The target is a monooxygenase family protein from Parabacteroides, possibly just one domain of it. The site is a helical surface that mixes charged, polar and hydrophobic side chains.

Target sequence: MKKHFCQTALLSVVFLLFNHPLSIAEEADRLVIITAKLFVKDEYKEAFKQRVQPLIEATRKEEGCLRYEFYQDASDPTIFFFYEVYKNPEAQTFHGRQTYLEEFKQDRKVMLKQPPVTTIYDATQRK

Starting nanobody (VHH): QVQLQESGGGLVQPGGSLRLSCAASGTISSFSVMGWYRQAPGKERELVASIIGGPYTKYAESVEGRFTISRDNVKNTLYLQMNSLKPEDTAMYYCRDDTRDSWGQGTQVTVSS

This is the structural model for those sequences.
Amino acid sequence: MKKHFCQTALLSVVFLLFNHPLSIAEEADRLVIITAKLFVKDEYKEAFKQRVQPLIEATRKEEGCLRYEFYQDASDPTIFFFYEVYKNPEAQTFHGRQTYLEEFKQDRKVMLKQPPVTTIYDATQRK
Amino acid sequence: QVQLQESGGGLVQPGGSLRLSCAASGTISSFSVMGWYRQAPGKERELVASIIGGPYTKYAESVEGRFTISRDNVKNTLYLQMNSLKPEDTAMYYCRDDTRDSWGQGTQVTVSS
Repeated sequence: MKKHFCQTALLSVVFLLFNHPLSIAEEADRLVIITAKLFVKDEYKEAFKQRVQPLIEATRKEEGCLRYEFYQDASDPTIFFFYEVYKNPEAQTFHGRQTYLEEFKQDRKVMLKQPPVTTIYDATQRK
Repeated sequence: QVQLQESGGGLVQPGGSLRLSCAASGTISSFSVMGWYRQAPGKERELVASIIGGPYTKYAESVEGRFTISRDNVKNTLYLQMNSLKPEDTAMYYCRDDTRDSWGQGTQVTVSS
């Protein structure tokens, strides 16, 4: 742990030996999965479904977005769910900065009964 | 910040009609929930009508069938057509962007006498 090879060794002598991109390779293997559950006021459930469509379309064009899926609960039509998969943390950060996401978050505020429940996972697909 | 400005209020006889307009100083998202509210003296401000996108409208029971909300996204203008006006419709009418919590200054509608 404390093998700070680390920072101190960098100083003067060893620029020849420390040029392997180990950390980059490790990050490239890590998917980011986001799940978000949304609770919509009954009077807005149809408008909400319509509002989500341009968000889905724009997000699916992102190079780093591997999946962007939207579901409505079968038992309670006011509950909705997003399932999102990004190829790495940088791709998820890129999605988070898009103006169409910001606009969606602003537009949905009046439609929600309560704040969304969002969970973020770092993941590796098995097999 | 987008500013909202109402117009079209005035004095009208019972059974008459007025059309209110709400001009926005810039582009309003087509998915903003926009609304007309009214406040009569001594009463709380109440929702009259709201619209989101083109097809989704909602009206207070007291005005349904008489009032029509609409919007023109090219002109960034919200409208309220008020027909068959009654004395109880007398109030200050406000335009609001519900989504961004932005209000206009209001326009007075007076029905009767």

Residues are numbered sequentially along each chain, not by an antibody scheme. The site comprises target E43, Y44, E46, A47, Q50 and R51 on one stretch, and E103, Q106, D107, V110 and M111 on another. All structures and outcomes here were computed, and none was measured.

Every change was made to the binder, and each candidate was compared with the parent, meaning the best design up to that point. The first parent was the starting nanobody, which could not be placed reliably on the target.

F31P+Y56H gave a predicted loss. It swapped a CDR1 aromatic for a rigid proline and a CDR2 tyrosine for a smaller, more polar ring. Neither parent nor candidate had a dependable pose, so contacts could not explain the result.

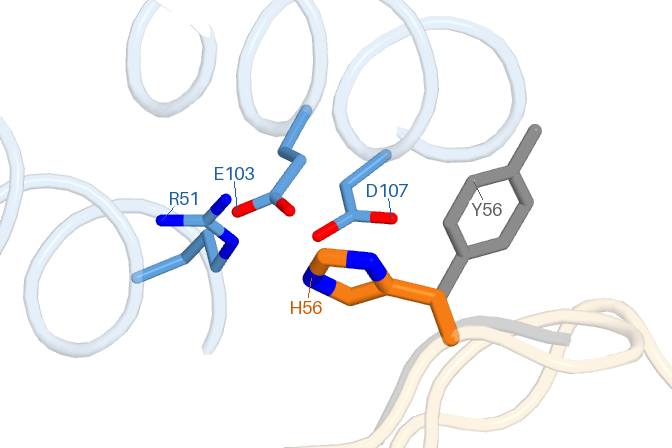
Y56H near target R51, E103 and D107, with the old binder laid onto the new pose (old side chain gray, new one orange, target residues blue). Dashes in these pictures mark polar contacts in a single prediction; the text goes by what most predictions agree on, which may be fewer bonds.

Y56F+R100Q was disfavored by the calculation. The pair removed a hydroxyl from CDR2 and a positive charge from CDR3, and the placement stayed uncertain.

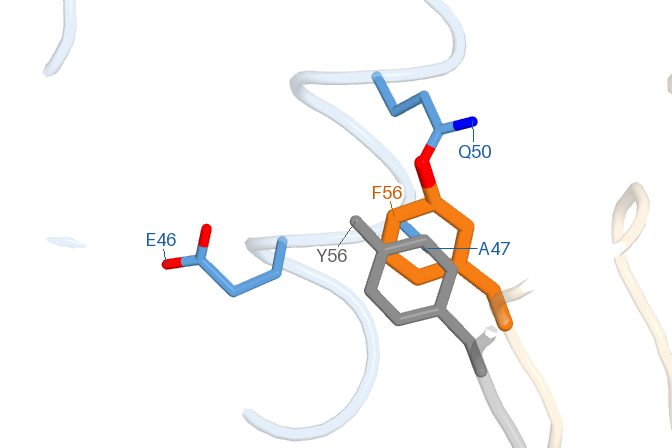
Y56F with target E46, A47 and Q50.

With T99V+R100H, computed binding went down. CDR3 traded a hydroxyl for a methyl group and arginine for a shorter, mostly neutral histidine, with no trustworthy interface to interpret.

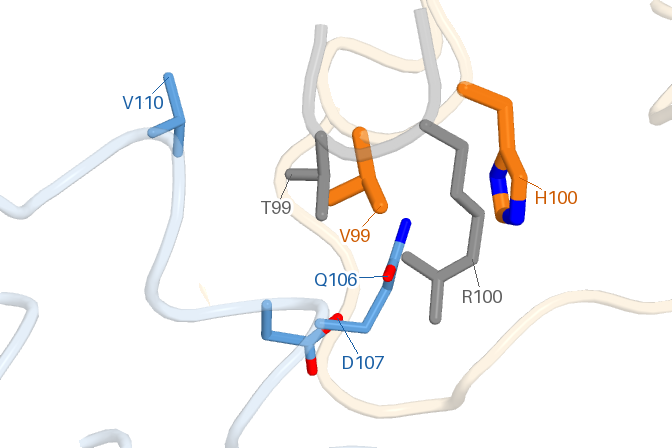
T99V+R100H with target Q106, D107 and V110.

T99H+R100H also came out as a predicted loss. Histidines at both CDR3 positions left the pose unresolved, and the starting sequence remained the parent.

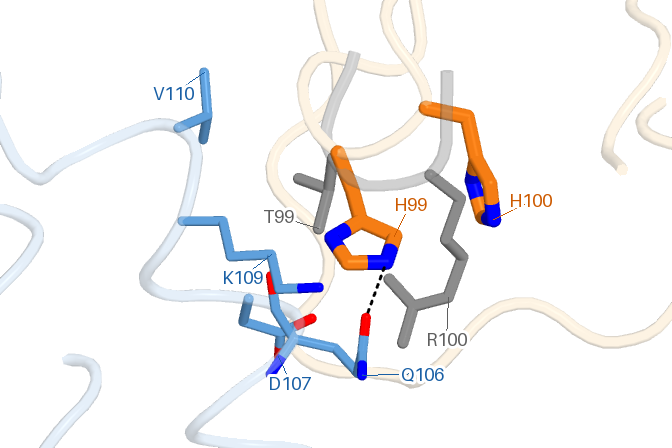
T99H+R100H with target Q106, D107, K109 and V110.

S29A, in CDR1, produced a predicted gain and became the parent. The model now settled on a pose, with binder F31 against target Q50, R51 and D107, CDR2 along the helix carrying A47, and CDR3 by Q106 and D107. A29 itself only grazed target D107, so removing the hydroxyl may have acted through the loop's shape.

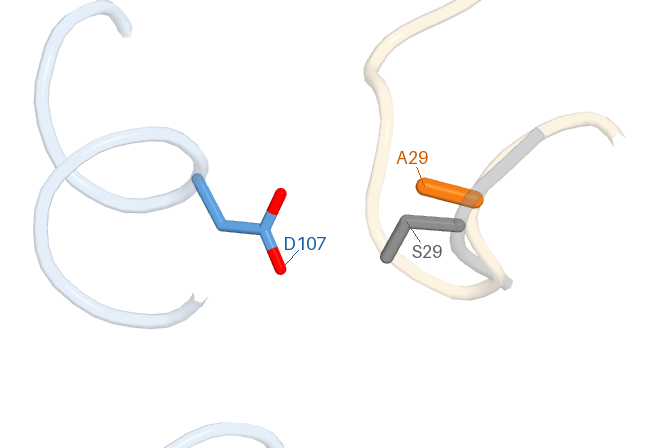
S29A with target D107.

F31I+Y56R was strongly disfavored by the calculation. In the parent, F31 lay against target Q50, R51 and D107, while Y56 covered E46, A47 and Q50 and hydrogen-bonded to Q50. With both rings gone, no reliable pose remained. Flat aromatics probably cover these surfaces better than a branched or long charged side chain, though either change could have been responsible.

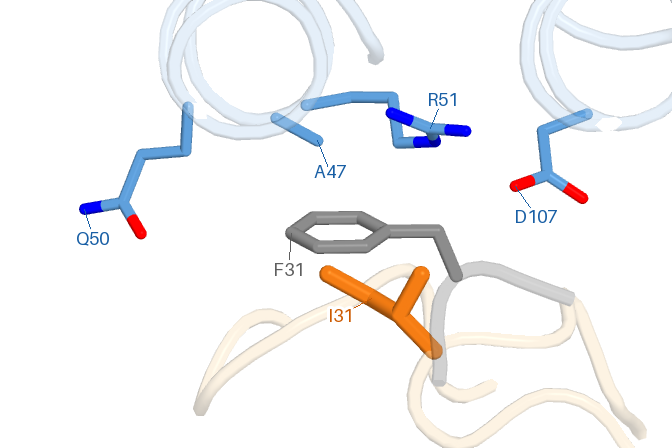
F31I laid onto the parent's pose, with target A47, Q50, R51 and D107.

Computed binding went up with I52V+Y56F, and both CDR2 changes were carried forward. The shorter V52 kept isoleucine's contacts with target Y44 and A47 but no longer reached M111. F56 stayed against E46, A47 and Q50 without tyrosine's hydrogen bond, so that bond appeared dispensable. These trimmed contacts did not account for the gain.

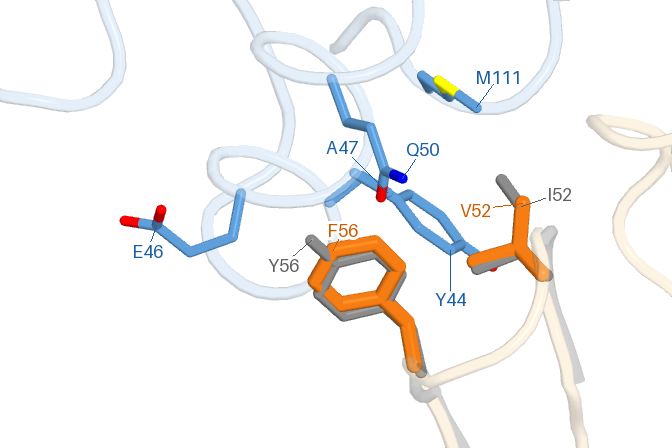
I52V+Y56F with target Y44, E46, A47, Q50 and M111.

T99S left computed binding essentially unchanged and was not kept. Threonine had rested against target Q106 and D107, whereas serine made a backbone hydrogen bond to K109. One interaction may simply have offset the other.

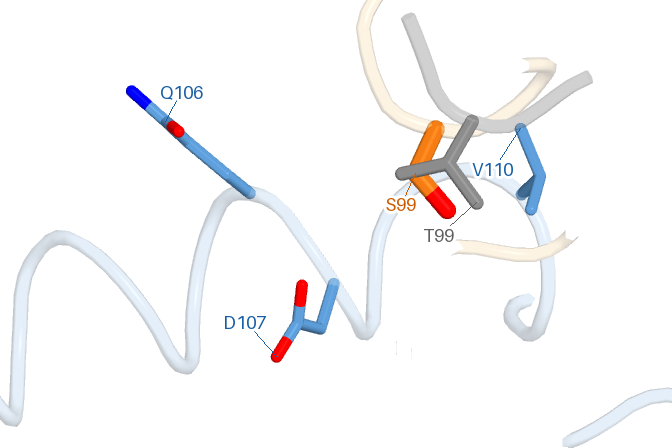
T99S with target Q106, D107 and V110.

F31Y+V52P brought a large predicted loss. F31 had been nestled among target Q50, R51, D107 and M111, and V52 against Y44 and A47, but the candidate had no clear placement. An added hydroxyl may not fit around position 31, or proline may have distorted the CDR2 backbone.

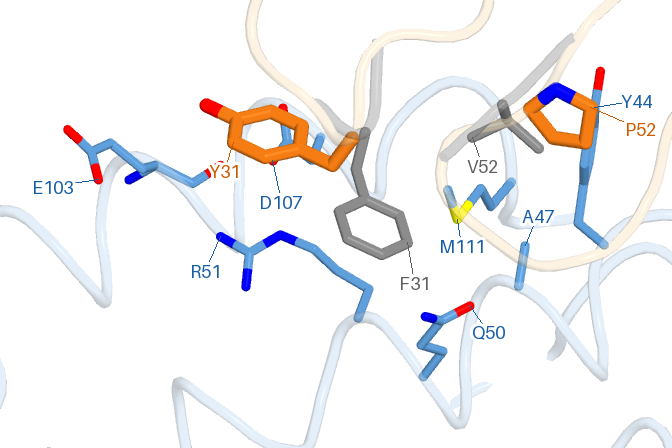
F31Y+V52P laid onto the parent's pose, with target Y44, A47, Q50, R51, E103, D107 and M111.

For P55K+R100G, computed binding fell sharply, and the pose became unreliable. P55 in CDR2 had made no consistent target contact. R100, however, had lain against target Q106, hydrogen-bonded to it and formed a salt bridge with D107. Glycine can do none of this through a side chain, making it the likelier cause, though the lysine was not tested alone.

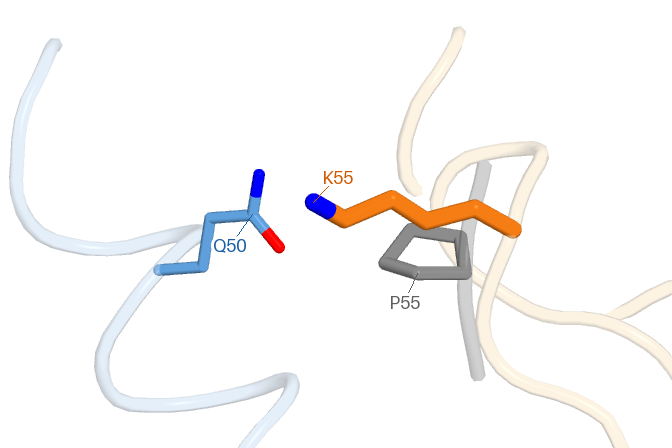
P55K laid onto the parent's pose, with target Q50.

The calculation heavily disfavored T99I+R100S. Both parent residues had engaged target Q106 and D107, and without them the binder could not be positioned with confidence. Serine lacks the reach and charge for arginine's salt bridge, and the bulkier isoleucine may also have crowded CDR3.

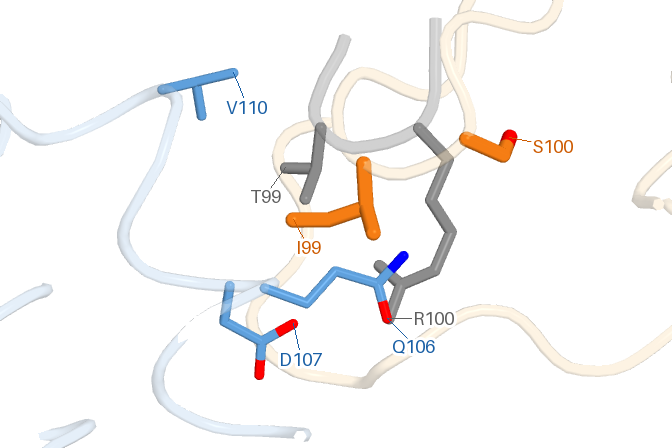
T99I+R100S laid onto the parent's pose, with target Q106, D107 and V110.

F56R+R100Y led to a large predicted loss, again without a dependable pose. It removed both the ring over target E46, A47 and Q50 and the charge paired with D107. An arginine near the acidic E46 might look attractive, but it did not make up for what was taken away.

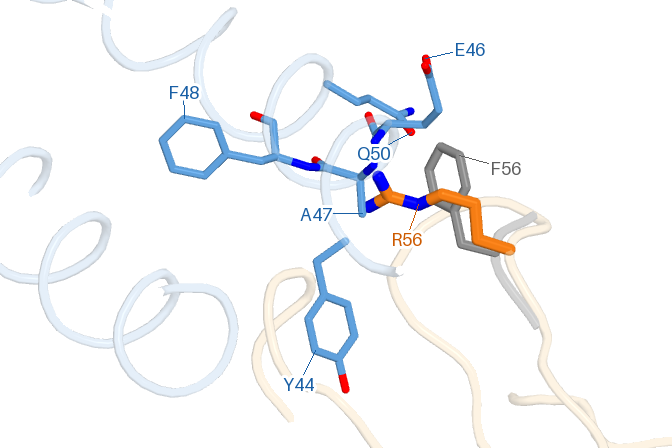
F56R laid onto the parent's pose, with target Y44, E46, A47, F48 and Q50.

S50W+D98M was favored by the calculation and became the parent. Binder S50, in CDR2, had no persistent target contact, whereas tryptophan reached E43 and Y44. In CDR3, D98 had only brushed target V110, and methionine lightly touched both V110 and Y44. V52 lost its contacts with Y44 and A47 in this model. The large ring plausibly covered unused surface, and methionine should suit these nonpolar neighbors better than a carboxylate, but their contributions were not separated.

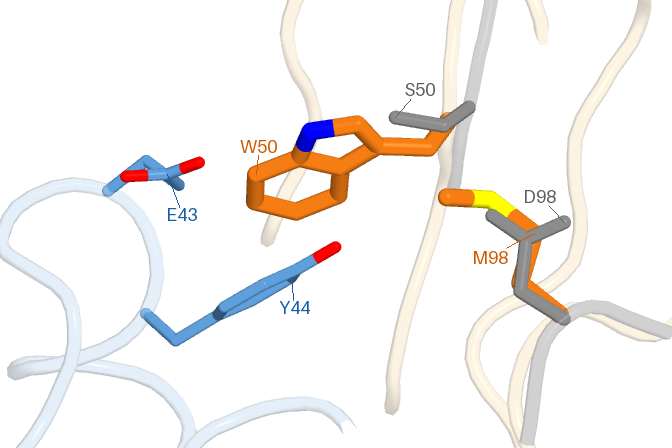
S50W+D98M with target E43 and Y44.

F56W sent computed binding far down. Phenylalanine had fitted against target E46, A47 and Q50, and with tryptophan there was no convincing pose. As a lone change, it pointed directly to position 56, where a double ring is probably too large or the wrong shape.

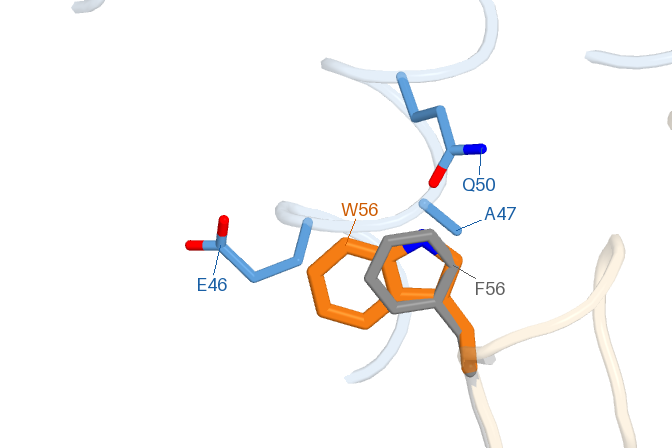
F56W laid onto the parent's pose, with target E46, A47 and Q50.

P55E+T99S yielded a predicted gain, and both changes were kept. Proline had only skimmed target Q50, while glutamate hydrogen-bonded to it, a natural pairing of carboxylate and amide. At 99, threonine's packing against D107 gave way to light contacts with Q106, D107 and V110. T99S alone had been neutral, which hints that E55 mattered more, although that comparison used an earlier parent.

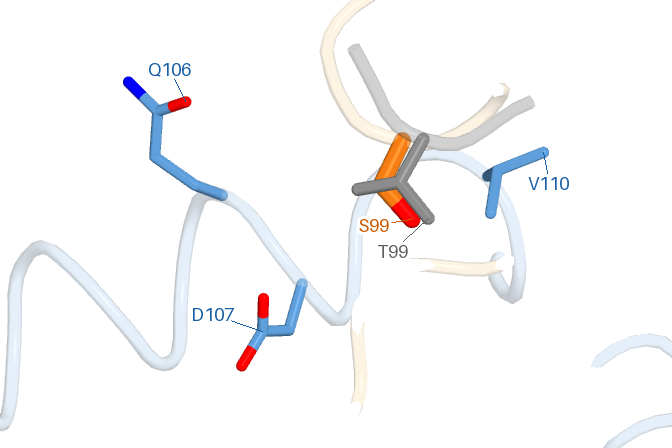
T99S with target Q106, D107 and V110.

S30R+S32A made no real difference to computed binding, so the parent stood. Within CDR1, neither serine nor arginine at 30 held a steady target contact, and alanine at 32 brushed target D107 just as serine had.

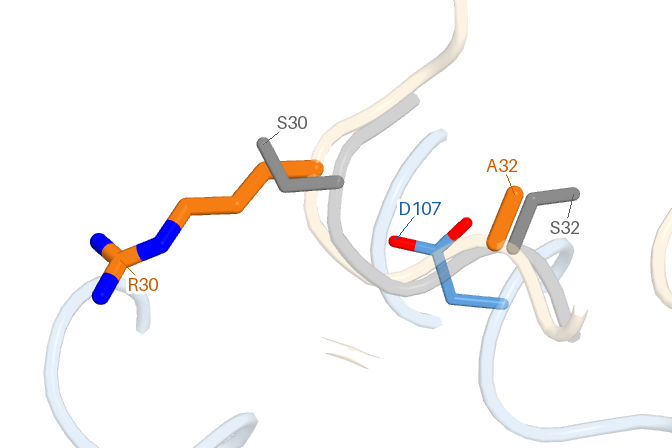
S30R+S32A with target D107.

S32A on its own gave a large predicted loss. Position 32 still grazed target D107, but the neighboring binder F31 lost its packing against that residue. The serine hydroxyl may help hold CDR1 in shape. If so, R30 somehow compensated in the previous candidate, which the contacts did not explain.

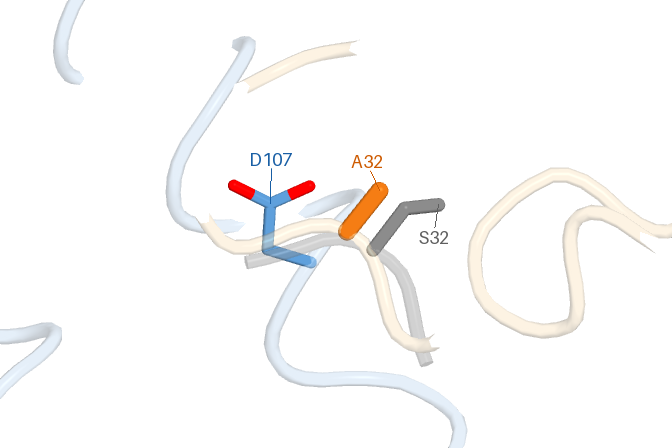
S32A with target D107.

The best design overall was the parent produced by P55E+T99S, carrying S29A+S50W+I52V+P55E+Y56F+D98M+T99S relative to the start. It showed a large predicted gain over the starting nanobody and had a confidently modelled interface.

Final sequence: QVQLQESGGGLVQPGGSLRLSCAASGTIASFSVMGWYRQAPGKERELVAWIVGGEFTKYAESVEGRFTISRDNVKNTLYLQMNSLKPEDTAMYYCRDMSRDSWGQGTQVTVSS

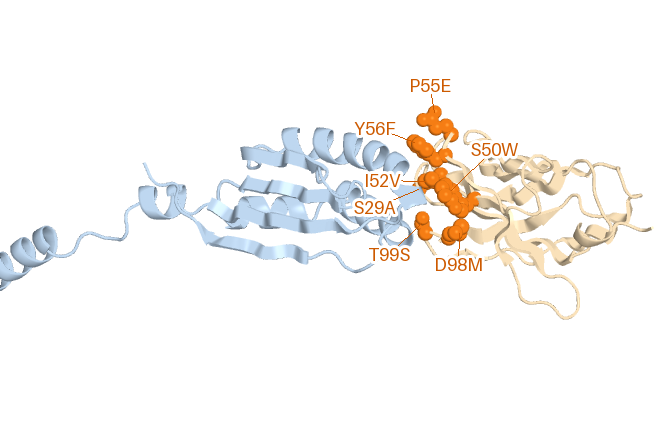
The whole final complex, with the target pale blue, the binder pale orange and side chains that differ from the start as orange spheres.

For this target, the predictions favor aromatic and hydrophobic cover across the helices, supported by polar contacts. In the final model, binder F31 lay against target Q50, R51 and D107, F56 against E46, A47 and Q50, and W50 against E43 and Y44. Aliphatic side chains filled in around them, with V33 on target Y44 and V110, V52 back on A47, and M98 on V110. The polar positions were binder E55, hydrogen-bonded to target Q50, and R100, salt-bridged to D107.

The calculation therefore favors single rings at 31 and 56, a large ring at 50, nonpolar side chains at 33, 52 and 98, a hydrogen-bond acceptor at 55 and a long positive side chain at 100. It also favors alanine at 29 and serine at 32, despite their marginal contacts, and accepts serine or threonine at 99. The clearest things to avoid are tryptophan at 56 and alanine at 32 on its own. Every candidate that replaced F31 or R100, or put arginine at 56 or proline at 52, was also a predicted loss, but those changes always came in pairs, so the evidence against each is less direct.